Designing a minibinder for a Gilvibacter viral A-type inclusion protein

The target is the viral A-type inclusion protein from Gilvibacter, possibly a single domain of it.

Target sequence: MNLRHFLSVIVASLALLSCQNEMEAVVAVHDELMPKMTTISRLQEQLSESLPDSIRSEKQQAVIDELEAANDAMMDWMQDFGTAFDFEEINKGKPLTAAKQDSLKKYALSVQALKTQMLAAIANGQKAFETLKQNR

Starting binder: NKKVKKDAKEVNKYLQFVILATPFVIRPLEKIKKNGGKATKEQIEIIIGTLKLIVKNAKKLVKATKKLIKSIKEEG

Predicted structure:
């Protein structure tokens, strides 16, 4: 076995370890976002109760809709992710096929986009609620 | 039928949430058990918050199931 073949085996082995760590990274972001669904729901309820439909502006309605959309996006992401991977692959470290490793890269990107959406909805909801309190 | 397929997809959405959310109750409970029953405030908040979300989505699942049944009856 020449040096080039030896180095190729080492690189391939390191790539496989990186794929296993990528699943853990995706799951860690998902775990971070789970309690934020409760925050989003609470903000949506607080704004809806403080702003009956008869006095609600279009901007305030857009914030309420954004909060609902963020939780719906999380629900959709979980449905797609849970369909794409087995329980053992997600929770017990079962190795992925090559096709599933490729699919995981899409979810690594989409979970970051989901995080951005959920955090933005929370920030906008908090700002709307603080503005409402200042106008009292 | 297009309406039946849409309604079935909605049922699956809420069902998948209930299933996928369960480990977020079980995992912190297992850690508390290993720590002699001592829970952090954060662990308790995660467990309670996740259970409330599970209940909310289970209620939506019941409503979506009733809508699916109605769609099937209207088609047939």
């Amino acid at each position: 076995m020449n040096l080039r073949h030896f180095l190729s085996v080492i690189v391939a082995s390191l790539a496989l370890l990186s794929c296993q760590n990528e699943m853990e990274a995706v799951v860690a972001v998902h775990d971070e976002l789970m309690p934020k669904m409760t925050t989003i729901s609470r903000l949506q309820e607080q704004l809806s109760e403080s702003l009956p439909d008869s006095i609600r502006s279009e901007k305030q309605q857009a914030v309420i809709d954004e909060l609902e959309a963020a939780n719906d996006a999380m629900m959709d992401w979980m449905q797609d992710f849970g369909t794409a991977f087995d329980f053992e692959e997600i929770n017990k470290g079962k190795p992925l096929t090559a096709a599933k490793q490729d699919s995981l890269k899409k979810y690594a990107l989409s979970v970051q986009a989901l995080k951005t959406q959920m955090l933005a909805a929370i920030a906008n909801g908090q700002k709307a609620f603080e503005t409402l309190k200042q106008n009292r | 039928n297009k309406k039946v397929k849409k309604d079935a997809k909605e049922v699956n959405k809420y069902l998948q949430f209930v299933i996928l959310a369960t480990p977020f109750v079980i995992r912190p409970l297992e850690k508390i058990k290993k720590n002699g029953g001592k829970a952090t405030k954060e662990q308790i908040e995660i467990i309670i918050g996740t259970l409330k979300l599970i209940v909310k989505n289970a209620k939506k699942l019941v409503k979506a199931t009733k809508k699916l049944i109605k769609s099937i009856k209207e088609e047939g």

Nothing here has been measured: all structures and all effects on binding are a model's predictions.

1. Problem: The starting binder is the first parent. What do N12G, K13S and P23R do together? Solution: They give a predicted loss. Neither parent nor variant is placed reliably on the target, so contacts cannot explain the result.

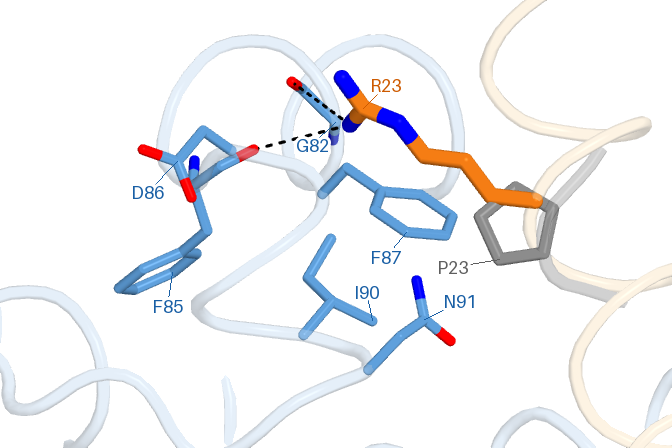
P23R near target F87, I90 and N91, with the old binder laid onto the new pose; the old side chain is gray, the new one orange and the target's residues blue. The close-ups each come from a single predicted structure, whose polar contacts are dashed; the text goes by what most predictions agree on, which may be fewer bonds.

2. Problem: What follows from K9M in the binder's first helix? Solution: It is predicted to be neutral. The binder's position remains uncertain after this loss of a positive charge, and the parent stays.

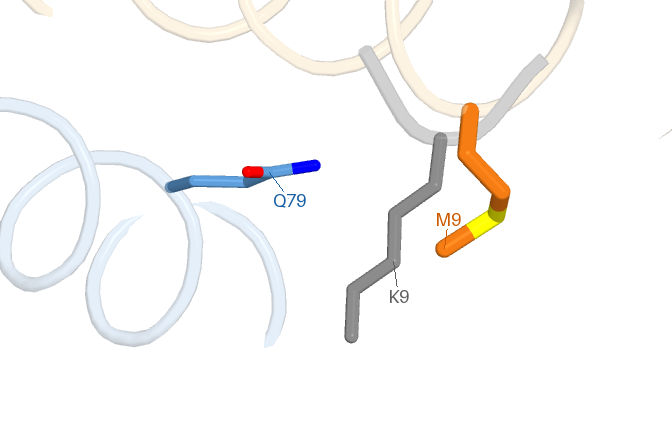
K9M beside target Q79.

3. Problem: How does F24M, also in the first helix, fare? Solution: The modelled interface improves greatly. The binder now has a well-defined pose, with M24 against target D31 and M34. A flexible, nonpolar chain probably fits where a rigid ring does not. This variant becomes the parent.

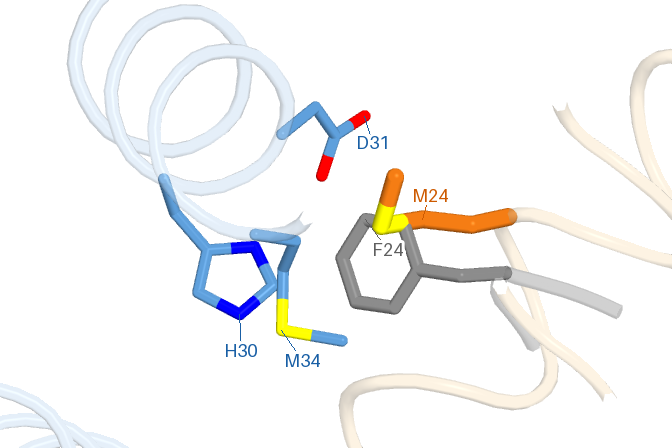
F24M with target H30, D31 and M34.

4. Problem: What is the effect of P23E? Solution: It is computed to be strongly unfavorable. Binder P23 rests against target F87 and N91, whereas glutamate keeps only F87, and binder I19 loses its own contact with that ring. A charge seems poorly suited to this aromatic patch.

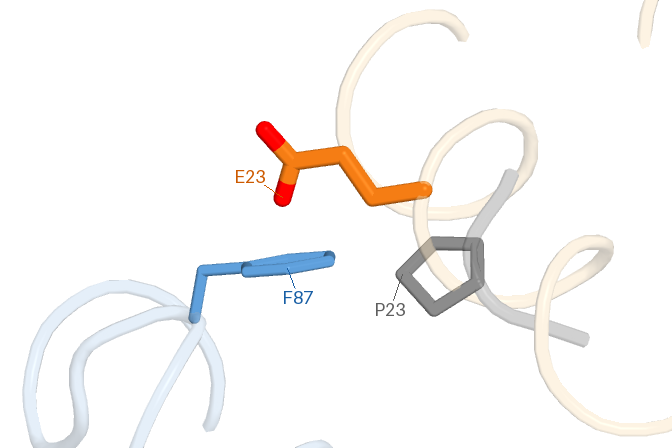
P23E near target F87, with the old binder laid onto the new pose.

5. Problem: How does M24H compare with the parent? Solution: It brings a large predicted loss. Histidine keeps methionine's contacts and adds hydrogen bonds to target H30 and D31. However, binder L20, P23 and L53 lose touch with target F81, N91 and M34, respectively. The polar ring may make its bonds at the expense of the surrounding fit.

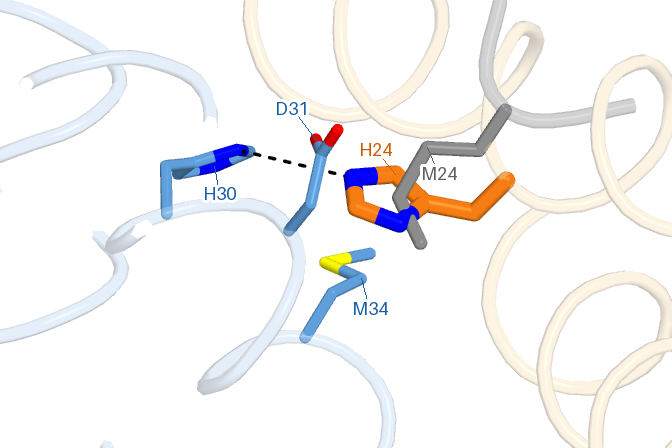
M24H with target H30, D31 and M34.

6. Problem: What happens with K13H in the first helix? Solution: The modelled interface deteriorates sharply. Binder K13 lies along target M75 and Q79, but with histidine the whole pose becomes uncertain. Lysine's long chain, its charge or both may be needed.

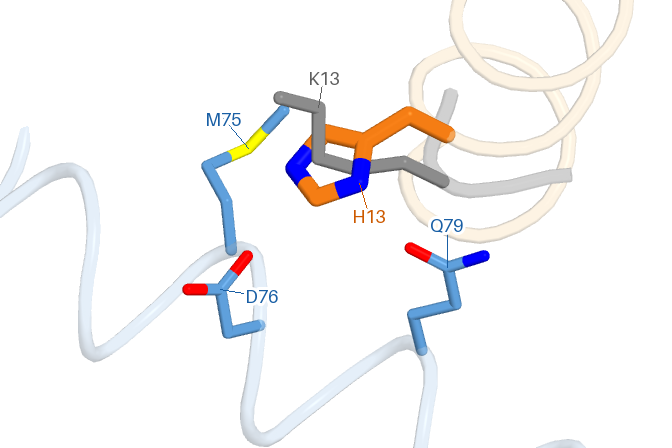
K13H near target M75, D76 and Q79.

7. Problem: What comes of combining P23A, M24H and S71A? Solution: The set is predicted to be harmful. Binder A23 only grazes target F87 and N91, where proline sat snugly. H24 hydrogen-bonds to target D31, and binder L53 leaves target M34. Position 71, in the second helix, makes no lasting contact either way. The loss is milder than with M24H alone, but neither alanine can be singled out as the reason.

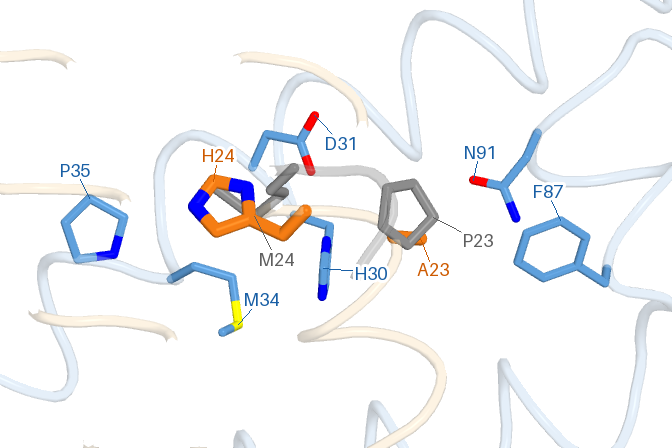
M24H and P23A with target H30, D31, M34, P35, F87 and N91.

8. Problem: How do K13E, Y14L and R27M fare together? Solution: They produce a large predicted loss, and the pose is no longer reliable. In the parent, K13 and Y14 both touch target M75, and R27 forms a salt bridge with target D31. Reversing a charge, removing a ring or giving up that bridge could each contribute.

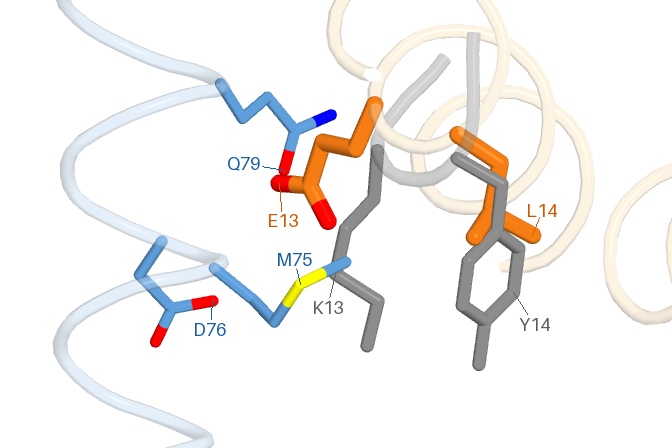
K13E and Y14L near target M75, D76 and Q79, with the variant laid onto the earlier design's pose.

9. Problem: What do Y14W, F17I and A21M do? Solution: They are computed to be very unfavorable, leaving the binder's placement in doubt. In the parent, F17 nestles among target M34, M37, M75 and M78, while Y14 touches M75 and A21 brushes M34. Methionines pack well around aromatic rings, so losing F17 is a plausible cause, though the two enlarged side chains might also crowd the site.

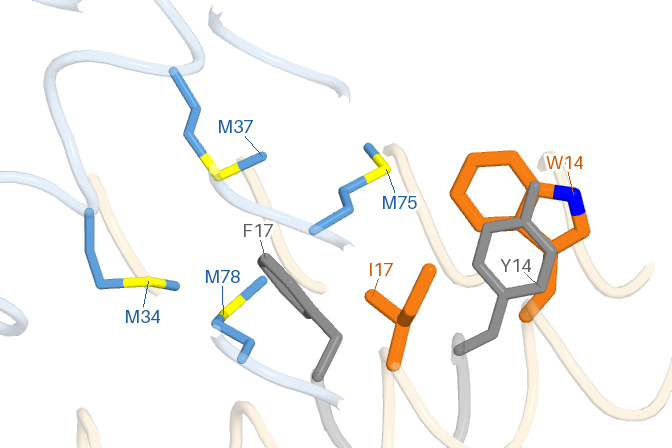
F17I and Y14W with target M34, M37, M75 and M78.

10. Problem: What results from K9R, N12D and L20F? Solution: The modelled interface deteriorates greatly. Binder positions 9 and 12 keep their hydrogen bonds to target Q79, though R9 loses lysine's packing there. Binder L20 fits among target M78, F81, G82 and I90; phenylalanine gives up G82 and reaches H30 and W77, while binder L53 loses target M34. The ring may be too bulky, but its effect is not isolated.

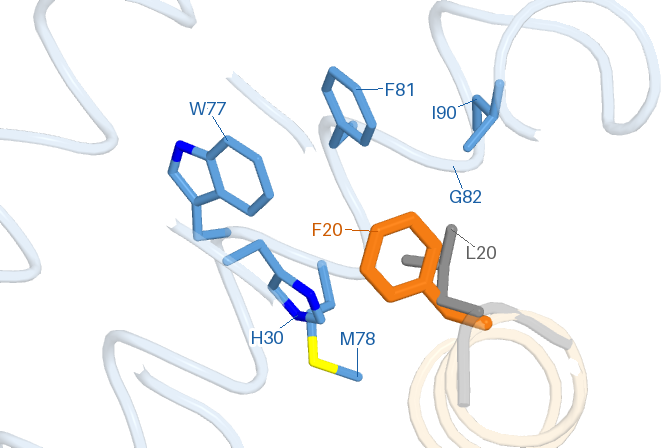
L20F among target H30, W77, M78, F81, G82 and I90.

11. Problem: How do P28Q in the first helix and I44T and G49N in the second perform? Solution: They yield a predicted gain. Binder N49 reaches target T38, which glycine did not, while positions 28 and 44 stay out of regular contact. Binder M24 and I46 now meet target P35, as M24 and L53 leave target M34. The new contacts may help, as may replacing proline and glycine within helices, but no single replacement can be credited. All three pass into the new parent.

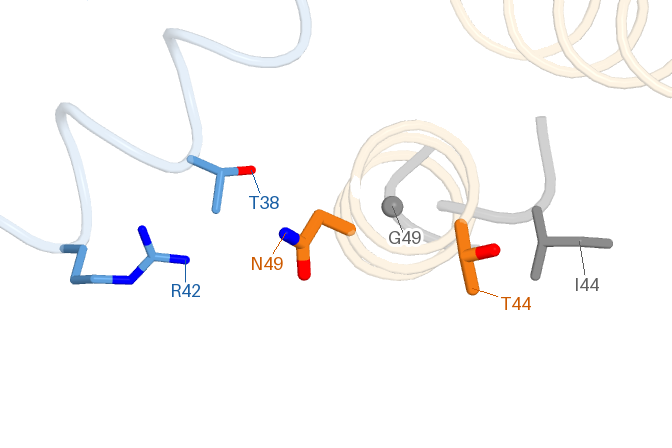
G49N and I44T, with target T38 and R42.

12. Problem: What does N12L do to this parent? Solution: It is predicted to be harmful. Binder N12 now hydrogen-bonds to target T83, while leucine only skims Q79 and T83. Binder Q16 gains a hydrogen bond to the backbone of target G82, and binder M24 loses target P35. This spot appears to prefer a polar side chain.

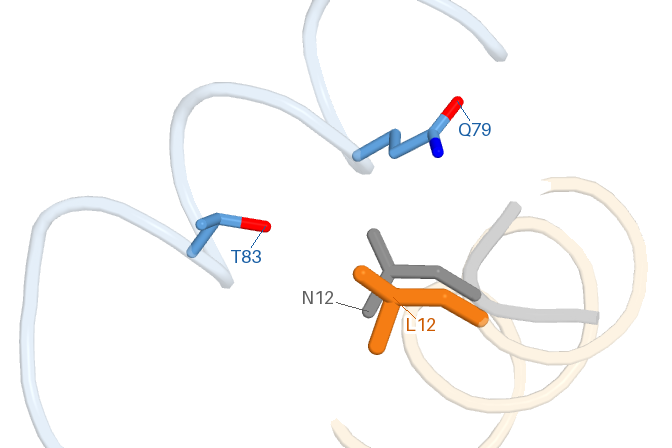
N12L beside target Q79 and T83.

13. Problem: What is the outcome of N49E? Solution: It is predicted to be harmless, with no real gain. Glutamate leans on target T38 as asparagine does, although binder M24 loses target P35. The added charge forms no salt bridge with nearby target R42, and the parent is kept.

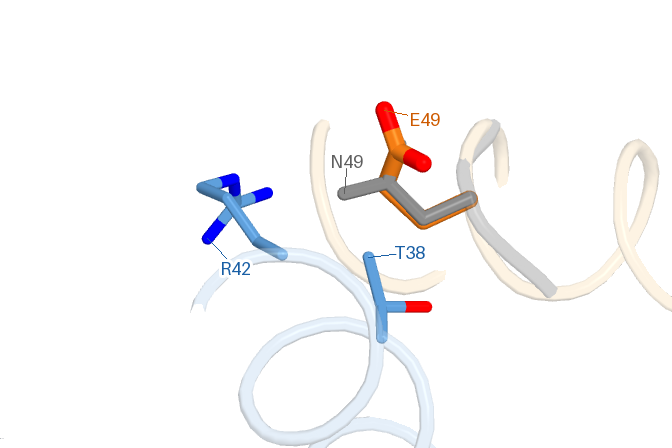
N49E with target T38 and R42.

14. Problem: How does T50S, in the second helix, fare? Solution: The modelled interface is about as good as before. Threonine lightly touches target M34, serine lightly touches M34 and P35, and binder M24 regains M34. Threonine's methyl group seems to matter little. The replacement is not carried forward.

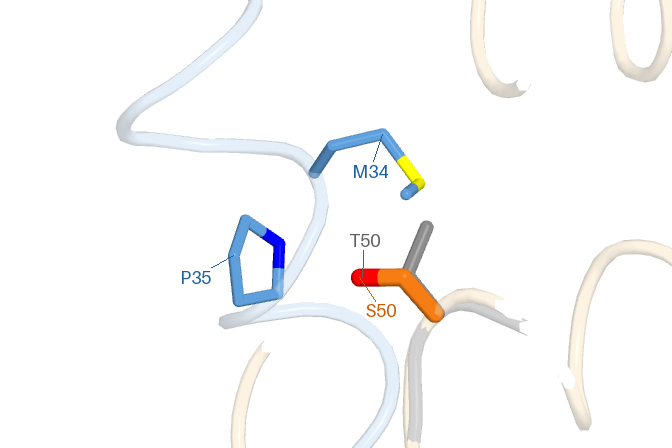
T50S beside target M34 and P35.

15. Problem: What does N12D do on its own? Solution: It is computed to be neutral, so the parent stays. Aspartate hydrogen-bonds to target Q79 instead of T83. Together with the leucine result, this suggests that a hydrogen bond matters here more than its exact partner.

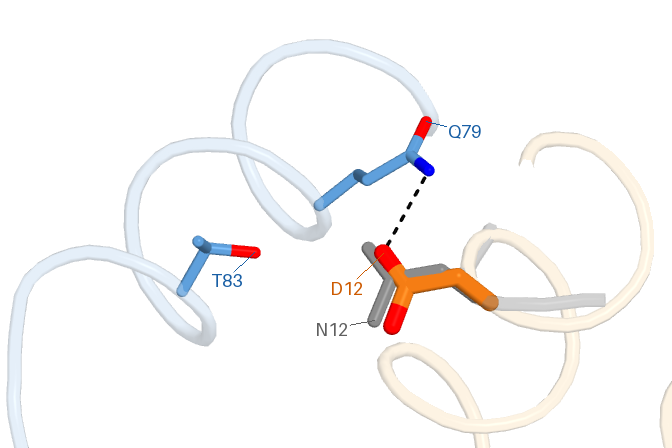
N12D beside target Q79 and T83.

16. Problem: What happens with M24R? Solution: The predicted loss is large. Arginine forms a salt bridge with target D31 and a hydrogen bond to its backbone, but gives up methionine's contact with target P35. Binder I46 and N49 also lose target P35 and T38, respectively. As with histidine, new polar bonds apparently cannot make up for disturbed packing.

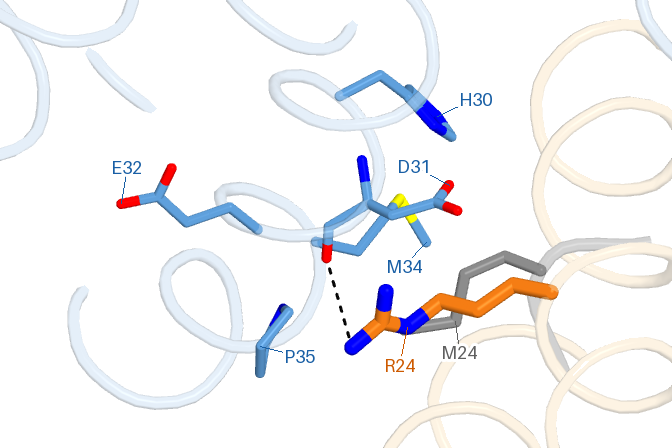
M24R with target H30, D31, E32, M34 and P35.

The best design is variant 11, which carries F24M, P28Q, I44T and G49N. Its modelled interface is confident and greatly improved over the start.

Final binder: NKKVKKDAKEVNKYLQFVILATPMVIRQLEKIKKNGGKATKEQTEIIINTLKLIVKNAKKLVKATKKLIKSIKEEG

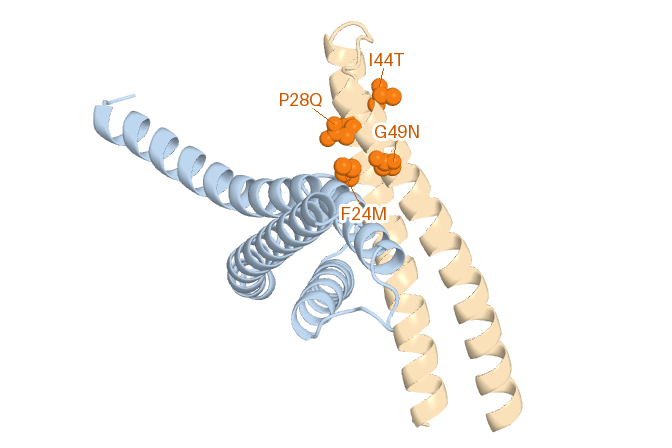
The final complex, with the target pale blue, the binder pale orange and the side chains that differ from the start as orange spheres.

The predictions favor a largely nonpolar face on the binder's first helix: aromatic F17 among target M34, M37, M75 and M78; L20 against target M78, F81 and I90; and I19 and P23 on target F87. The clearest preference is for flexible, nonpolar methionine at binder position 24, beside target D31 and P35.

Around this core, they favor a small hydrogen-bonding residue at binder position 12, K13 and Y14 on target M75, and R27 paired with target D31. The second helix adds I46 on target P35 and N49 on target T38, and tolerates glutamate at 49 or serine at 50. Support for binder Y14, F17, L20 and R27 comes only from contacts and combined replacements, so it is less certain.

The replacements to avoid, according to the predictions, are phenylalanine, histidine or arginine at binder position 24, glutamate at 23, histidine at 13 and leucine at 12. Extra polar bonds do not appear to pay when they cost neighboring packing.